The target is an N-acetyltransferase from Staphylococcus auricularis; the sequence shown may be one domain of it.

Target sequence: MRRIKAEDNEWIMTIAQLHETQLYEQGFVSEVTSFSTGLRAEMIYRRLYYEDDLIEAVFDHDQLAGVVWGHYDDQNQTVLIEFLYVEPEYRHQHIGTQLKQNLEQWAKEQGASAITSTVKVHNTEMVRLNQHLGYDIDQYVMRKSLTTDSEPNDKE

Starting binder: MVMTRAELKEIFPDASDDFLDFLQRYLQKELKNVKDPEEREKITEKILKEARVFLKEYRAIFGSKYL

Predicted structure:
Amino acid sequence: MRRIKAEDNEWIMTIAQLHETQLYEQGFVSEVTSFSTGLRAEMIYRRLYYEDDLIEAVFDHDQLAGVVWGHYDDQNQTVLIEFLYVEPEYRHQHIGTQLKQNLEQWAKEQGASAITSTVKVHNTEMVRLNQHLGYDIDQYVMRKSLTTDSEPNDKE
Amino acid sequence: MVMTRAELKEIFPDASDDFLDFLQRYLQKELKNVKDPEEREKITEKILKEARVFLKEYRAIFGSKYL
Repeated sequence: MRRIKAEDNEWIMTIAQLHETQLYEQGFVSEVTSFSTGLRAEMIYRRLYYEDDLIEAVFDHDQLAGVVWGHYDDQNQTVLIEFLYVEPEYRHQHIGTQLKQNLEQWAKEQGASAITSTVKVHNTEMVRLNQHLGYDIDQYVMRKSLTTDSEPNDKE
Repeated sequence: MVMTRAELKEIFPDASDDFLDFLQRYLQKELKNVKDPEEREKITEKILKEARVFLKEYRAIFGSKYL
């Protein structure tokens, strides 16, 4: 397990691309572009350099197997999990658990009173992992679509 | 189309200074080796459209405070 530093430009770009790809795949954004990944990489760099965010990664030789990114919000004494990802071929090997546990230890070292994570309801594996690790559901974000893409007529 | 900070702020009046600084640097980088005025305008318009979509979607996820 390696800590990513602000000087690791190539890894920062790789992690930014993974982050934006996961936003797209989970339905948060409509596309991934060079602009969106570039802005994400800038955010990561500034978080590592100016704000002491934690990014740790697990490698299999020179292949990234998993990554976690945590941000300490000093105002609320809370660590936000900005990103947690494990490559499909490396899943079910406890890598996600190891990354989360390491982030939790870091959060204690920061003096955080809580860790928070935003998880889509359909991401049942992440919900299950969080519950196993002692996370509780804090709130729901409820959404009503006002477009007609799924129901072009108002049948009851 | 002129790439001043004032012009970018006019296009994106609610965007943060950090976003506008990044957008300006990104435009300068993407246009660095493009000399044809028509091609420069096409690339600029594409990037401004991407920036607008990004701000809309990111604010929906994280709120406007961070952008």

Every structure and outcome below is computed, not measured: the effect of each sequence change is inferred from how a structure prediction model scores the interface.

## Step 1: Glu50 to Pro

The incumbent, meaning the best design so far, is the starting binder. The change falls in the binder's third helix, where Glu50 lies against the target's Phe35, a helix residue with a large exposed ring. Proline replaces a flexible, charged side chain with a rigid ring that closes back on the backbone.

The variant is inferior by the score, and the incumbent stays. The model no longer places residue 50 with any confidence. Proline cannot supply the backbone hydrogen bond that a helix normally uses, so a disturbed helix 3 is the likely cause.

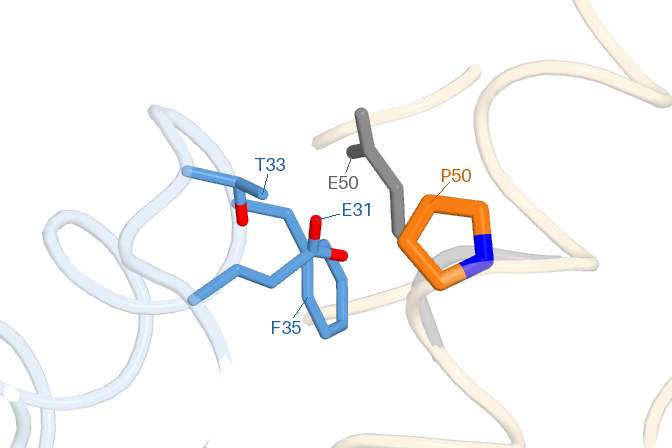
Glu50 to Pro, with the old side chain in gray, the new one in orange and the target's Glu31, Thr33 and Phe35 in blue. In every panel, a dashed line is a polar contact in that particular model; the text counts only contacts that most of the models share.

## Step 2: Lys65 to Asp

Lys65 sits in the loop at the binder's C-terminal end and has no lasting contact with the target. The change to Asp swaps a long positive side chain for a short negative one.

This variant is superior by the score and becomes the new incumbent. Asp65 does not touch the target steadily either. Elsewhere, the binder's Leu67 now packs against the target's Leu39, while Phe22 loses its contact with Glu42 and Glu50 comes near Glu31, a residue of the same charge. These mixed shifts do not explain the gain.

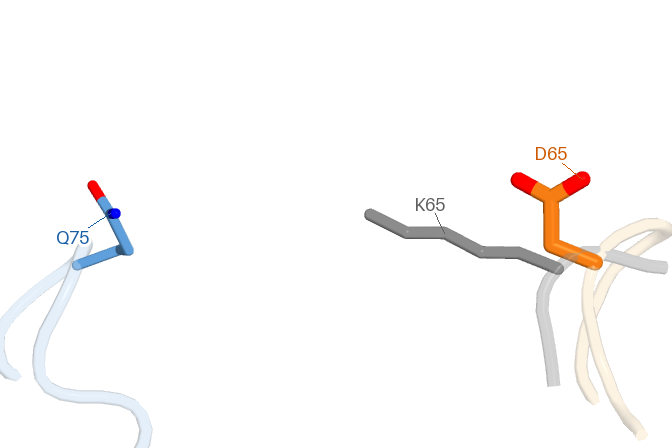
Lys65 to Asp, shown with the target's Gln75.

## Step 3: Glu57 to Tyr

Glu57, in helix 3, reaches the target's loop. It packs against Val29 and hydrogen-bonds to both the backbone and the side chain of Ser30. Tyr keeps a polar group but sets it on a broad aromatic ring.

The change is predicted to impair binding severely, so Glu57 is retained. No reliable placement emerges for Tyr57. A plausible reason is size: the ring is much bulkier than the slim side chain that fits beside Val29 and Ser30.

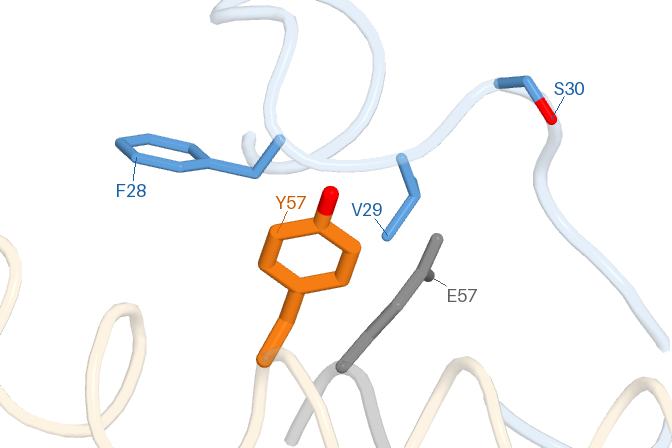
Glu57 to Tyr, shown with the target's Phe28, Val29 and Ser30.

## Step 4: Phe54 to Tyr and Tyr66 to His

Two changes come together. Phe54, in helix 3, packs on the target's Phe35, Ser36 and Leu39. Tyr66, in the C-terminal loop, hydrogen-bonds to Arg40 and packs on Met43.

By the score the pair is level with the incumbent, which stays. Tyr54 keeps all three of its predecessor's contacts, whereas His66 has only a faint hold on Arg40 and Met43. The smaller His ring probably reaches less far, but the pair cannot show whether one change offsets the other.

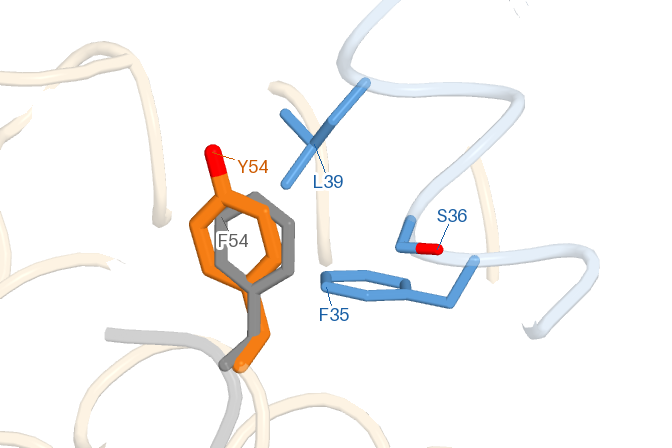
Phe54 to Tyr, shown with the target's Phe35, Ser36 and Leu39.

## Step 5: Ala51 to Phe

Ala51 is a small helix 3 residue lying directly against the target's Phe35. Phe would offer far more greasy surface, and would need far more room.

The variant is far inferior by the score and is not carried forward. The model finds no dependable position for Phe51. The likely reason is crowding: where helix and target already meet closely through a methyl group, a full aromatic ring has little space.

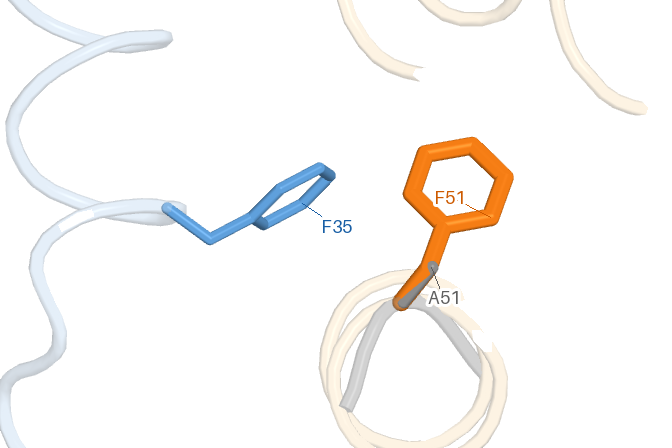
Ala51 to Phe, with the variant laid onto the earlier design's pose beside the target's Phe35.

## Step 6: Glu57 to Ile

Glu57 still packs on the target's Val29 and hydrogen-bonds to Ser30, backbone and side chain alike. Ile is branched and purely hydrophobic, which might suit Val29 but offers Ser30 nothing polar.

Binding is predicted to be much impaired, and the incumbent holds. Ile57 grazes Phe28 and Val29, and the whole binder shifts in its modelled pose. Phe22 and Glu50 gain contacts with Glu42 and Phe35, while Leu67 leaves Leu39. The loss of hydrogen bonding to Ser30 probably matters most.

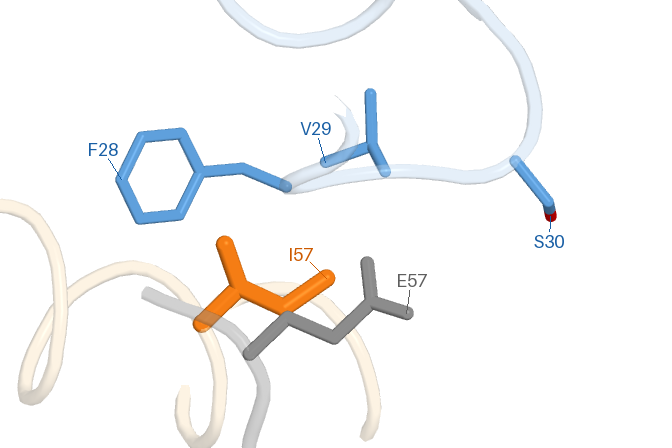
Glu57 to Ile, shown with the target's Phe28, Val29 and Ser30.

## Step 7: Phe22 to His

Phe22, in helix 2, packs on the target's Phe35, Gly38 and Leu39. His is also aromatic, but its ring is smaller and polar.

The change is inferior by the score, and Phe22 remains. Yet His22 keeps all three packing contacts and adds hydrogen bonds to Glu42 and to the backbone of Phe35 and Leu39. More listed contacts do not mean a better design. Perhaps the cost of burying a polar ring in largely hydrophobic surroundings outweighs the added bonds.

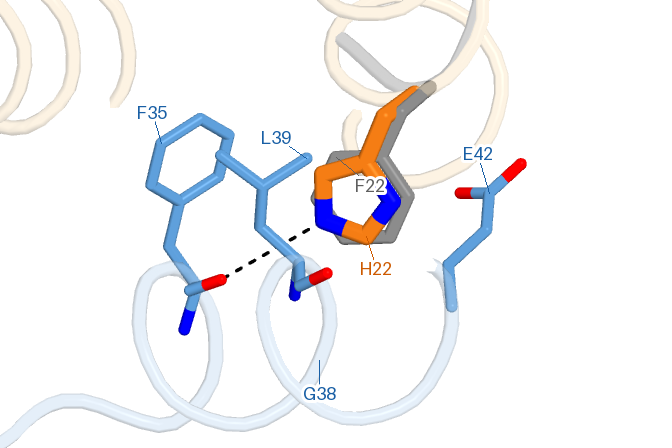
Phe22 to His, shown with the target's Phe35, Gly38, Leu39 and Glu42.

## Step 8: Tyr26 to Val

Tyr26, one helical turn beyond Phe22, packs on the target's Ser34 and Phe35 and hydrogen-bonds to Ser34. Val is hydrophobic but much smaller, with neither ring nor hydroxyl.

Binding is predicted to be impaired, so the incumbent is unchanged. Val26 still meets Phe35 but loses Ser34 altogether. The lost reach of the aromatic side chain is a likely reason, though this change alone cannot separate the ring from the hydroxyl.

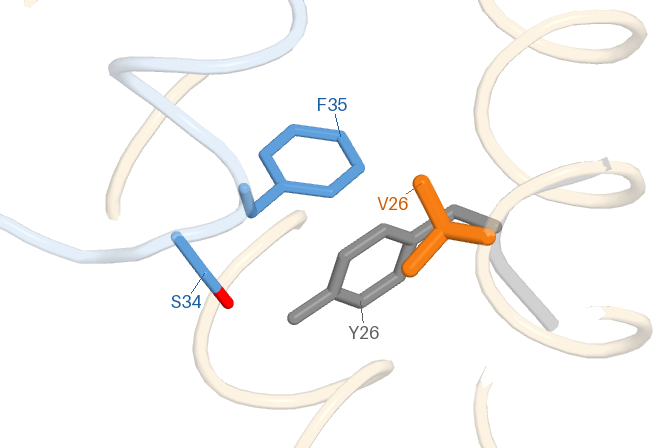
Tyr26 to Val, shown with the target's Ser34 and Phe35.

## Step 9: Glu57 to Ser

Position 57 changes again, from a Glu that contacts the target's Val29 and Ser30 to Ser, which can form hydrogen bonds but is much shorter.

The result is far inferior by the score, and Glu57 stays. Ser57 makes no lasting contact with the target, and the modelled pose moves. Being polar seems not to be enough here; the side chain probably also has to be long enough to reach Ser30.

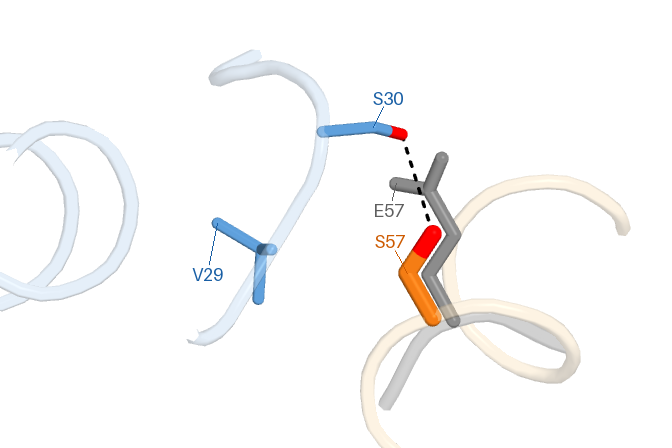
Glu57 to Ser, shown with the target's Val29 and Ser30.

## Step 10: Tyr26 to Trp

Tyr26 again gives up its hydrogen bond to the target's Ser34, this time for the larger double ring of Trp.

The score barely distinguishes the variant from the incumbent, which is kept. Trp26 packs on Ser34 and Phe35 and extends to Gly38, while the binder's Phe22 regains contact with Glu42. Wider aromatic packing may make up for the missing hydrogen bond.

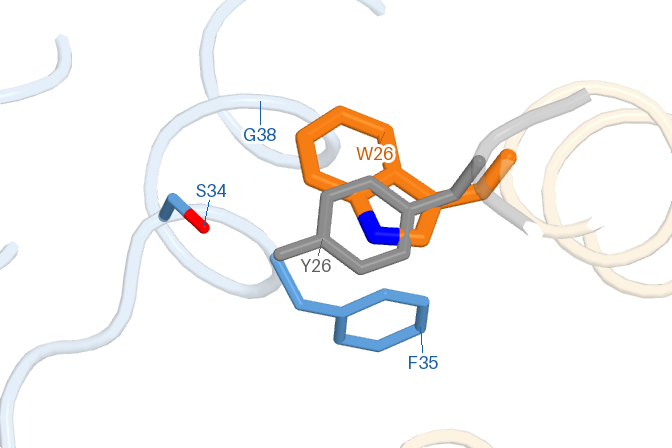
Tyr26 to Trp, shown with the target's Ser34, Phe35 and Gly38.

## Step 11: Tyr26 to Phe and Glu50 to Gln

Two changes are made at once. In helix 2, Tyr26 loses only its hydroxyl, the group behind its hydrogen bond to the target's Ser34. In helix 3, Glu50, whose negative charge lies near that of the target's Glu31, becomes the neutral Gln, similar in size.

The pair is superior by the score, and both changes enter the incumbent. Phe26 still packs on Ser34 and Phe35, and Gln50 now packs on Thr33. Relief of the repulsion near Glu31 is a reasonable guess, but the gain belongs to the pair and cannot be divided here.

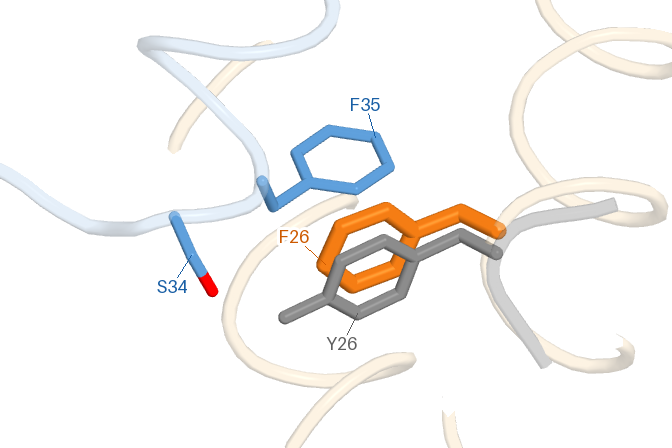
Tyr26 to Phe, shown with the target's Ser34 and Phe35.

## Step 12: Val53 to Tyr

Val53, in helix 3, comes only loosely near the target's Ser30. Tyr is larger and brings both a ring and a hydroxyl.

The variant is far inferior by the score, and Val53 stays. Tyr53 does hydrogen-bond to Ser30, backbone and side chain, and packs on Glu31. But Glu57 loses its contacts with Val29 and Ser30. The large newcomer probably displaces a neighbor that already served this loop.

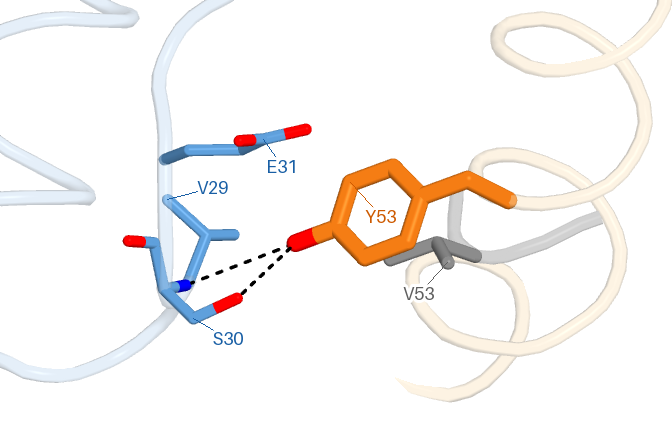
Val53 to Tyr, shown with the target's Val29, Ser30 and Glu31.

## Step 13: Glu57 to Gln

Glu57 has its contacts with the target's Val29 and Ser30. Gln matches it closely in length and shape but carries no charge.

In this incumbent, which has Asp at position 18, the change is predicted to impair binding, and Glu57 is retained. Gln57 nevertheless packs on Val29 and keeps both hydrogen bonds to Ser30. The contacts are nearly the same and do not account for the loss.

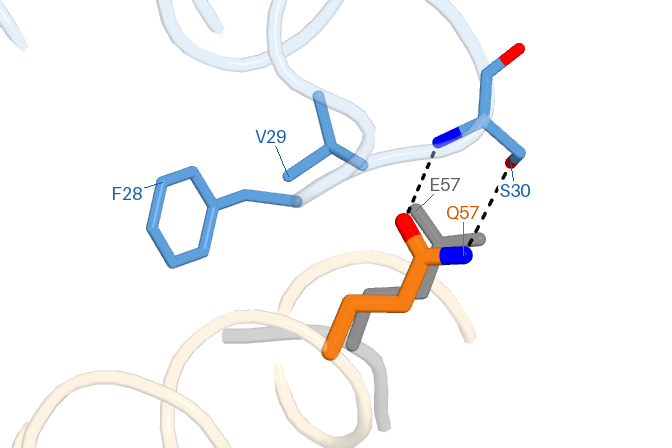
Glu57 to Gln, shown with the target's Phe28, Val29 and Ser30.

## Step 14: Asp18 to Phe

Asp18, near the start of helix 2, makes only slight contact with the target's Arg46, despite their opposite charges. Phe exchanges that charge for a large hydrophobic ring.

The variant is superior by the score and becomes the incumbent. Phe18 packs on Leu39, Glu42, Met43 and Arg46, all on one target helix. The broader contact, especially with the hydrophobic Leu39 and Met43, likely outweighs the weakly used charge.

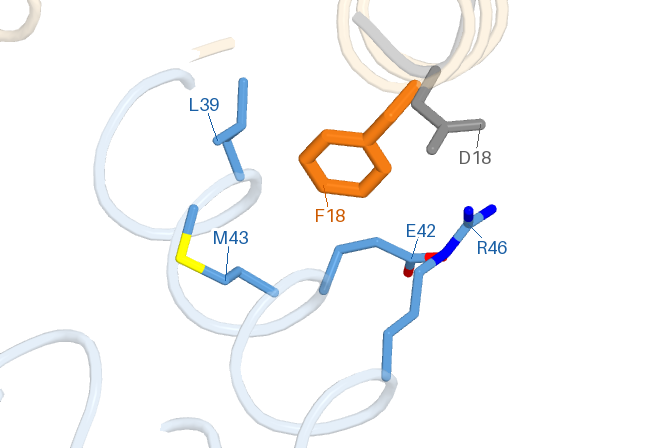
Asp18 to Phe, shown with the target's Leu39, Glu42, Met43 and Arg46.

## Step 15: Leu23 to Gly and Phe26 to Val

Both changes shrink side chains in helix 2. Leu23 packs on the target's Phe35; Phe26 packs on Ser34 and Phe35.

Together they are inferior by the score, and neither is adopted. Gly23 hardly meets Phe35, and Val26 loses Ser34. Ile47 and Gln50 move onto Phe35, while Tyr58 trades its contacts with Glu20 and Leu23 for Met43. Lost hydrophobic surface is the probable cause, though its division between the two positions is unknown.

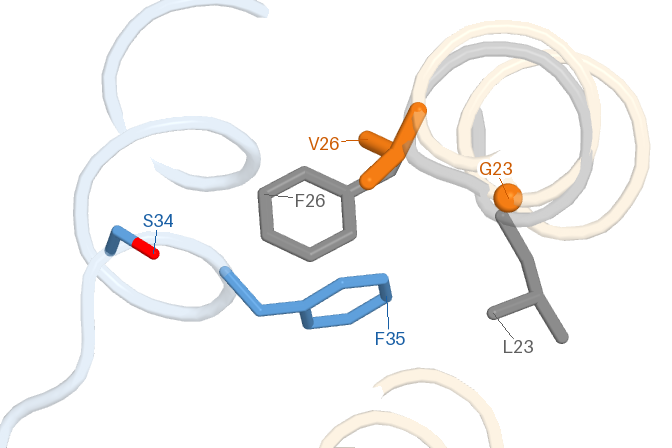
Leu23 to Gly and Phe26 to Val, shown with the target's Ser34 and Phe35.

## Step 16: Ser64 to Lys

Ser64 lies in the C-terminal loop, without steady contact with the target. Lys is longer and positively charged.

The score shows no meaningful difference, so the incumbent stands. Lys64 does not settle on the target either, which fits a position that plays little direct part in the interface.

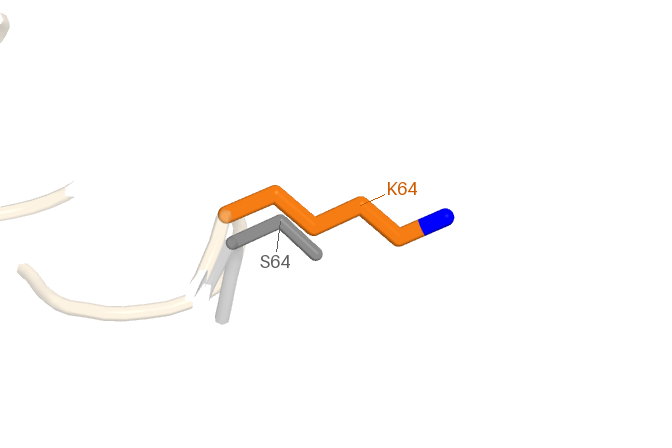
Ser64 to Lys, with no target residue close enough to be drawn.

## Step 17: Glu57 to Gln, with Phe18 present

The change from step 13 recurs in an incumbent that differs from the earlier one only at position 18, now Phe. Glu57 again packs on the target's Val29 and hydrogen-bonds to Ser30.

This time the variant is superior by the score and becomes the incumbent. Gln57 retains Val29 and both hydrogen bonds. Gln50 gains a hydrogen bond to Thr33, and Phe54 shifts from Leu39 toward Glu31 and Thr33, while Leu67 also leaves Leu39. The value of Gln57 thus depends on its background, but the contacts do not reveal how Phe18 reverses the result.

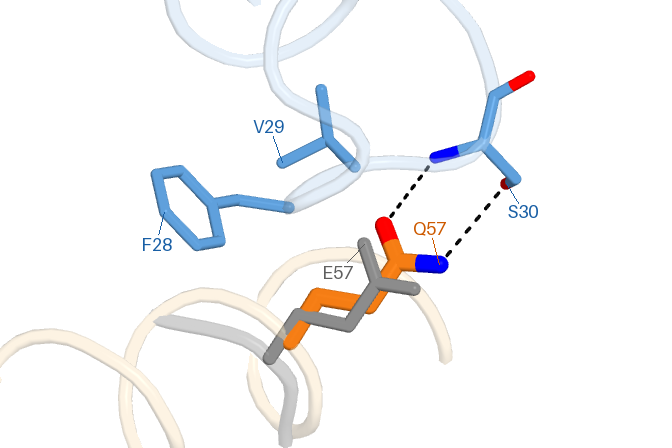
Glu57 to Gln, shown with the target's Phe28, Val29 and Ser30.

## Step 18: Gln50 to Glu

Gln50 packs on the target's Thr33 and hydrogen-bonds to it. Glu restores the negative charge this position had at the start.

The change is predicted to impair binding severely, and Gln50 remains. Glu50 still packs on Thr33 but loses the hydrogen bond; Phe54 returns to Leu39, and Tyr58 loses its hydrogen bond to Glu20. An added negative charge near Glu31 is the likeliest problem.

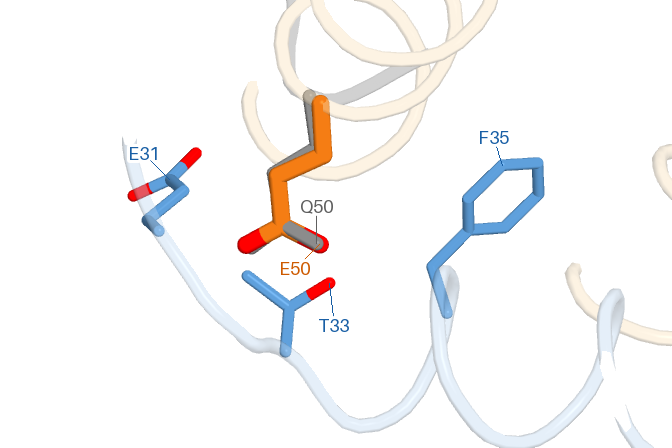
Gln50 to Glu, shown with the target's Glu31, Thr33 and Phe35.

## What this target wants from a binder

The best design overall is the incumbent left after step 18. It carries Phe18, Phe26, Gln50, Gln57 and Asp65, and is far superior to the starting binder by the score.

Final binder: MVMTRAELKEIFPDASDFFLDFLQRFLQKELKNVKDPEEREKITEKILKQARVFLKQYRAIFGSDYL

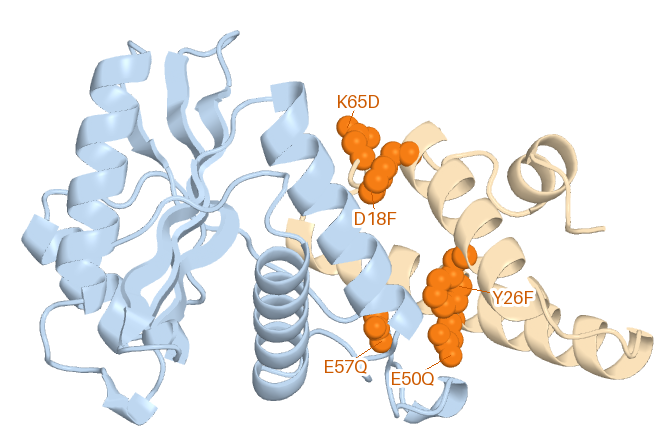
The whole final complex, with the target in pale blue, the binder in pale orange and the side chains that differ from the start as orange spheres.

The predictions favor a hydrophobic, largely aromatic face on helix 2, set against the target's Phe35 and Leu39. Position 18 does better with Phe than with Asp, and position 22 better with Phe than with His. Position 26 appears to need an aromatic ring: Tyr and Trp score alike, Val is worse than Tyr, and Phe arrives in a successful pair. Leu23 is probably worth keeping, although its loss was tested only alongside another change.

Helix 3 calls for closer fitting. Small Ala51 is favored over Phe against Phe35, and Val53 over Tyr near Ser30. Position 50 favors neutral Gln over Glu in the final background, where the target's Glu31 makes negative charge a likely liability; Pro is a poor choice for the helix. Position 57 needs a slim side chain long enough to hydrogen-bond with Ser30. Tyr, Ile and Ser all fail by a wide margin, while the choice between Glu and Gln turns on what occupies position 18.

The C-terminal loop gives less guidance. Asp65 helps by the score without touching the target, and position 64 tolerates Ser or Lys. The broader lesson is to fill the hydrophobic groove with rings, keep the tight positions small, match polar groups by length as well as chemistry, and retest close calls when their surroundings change.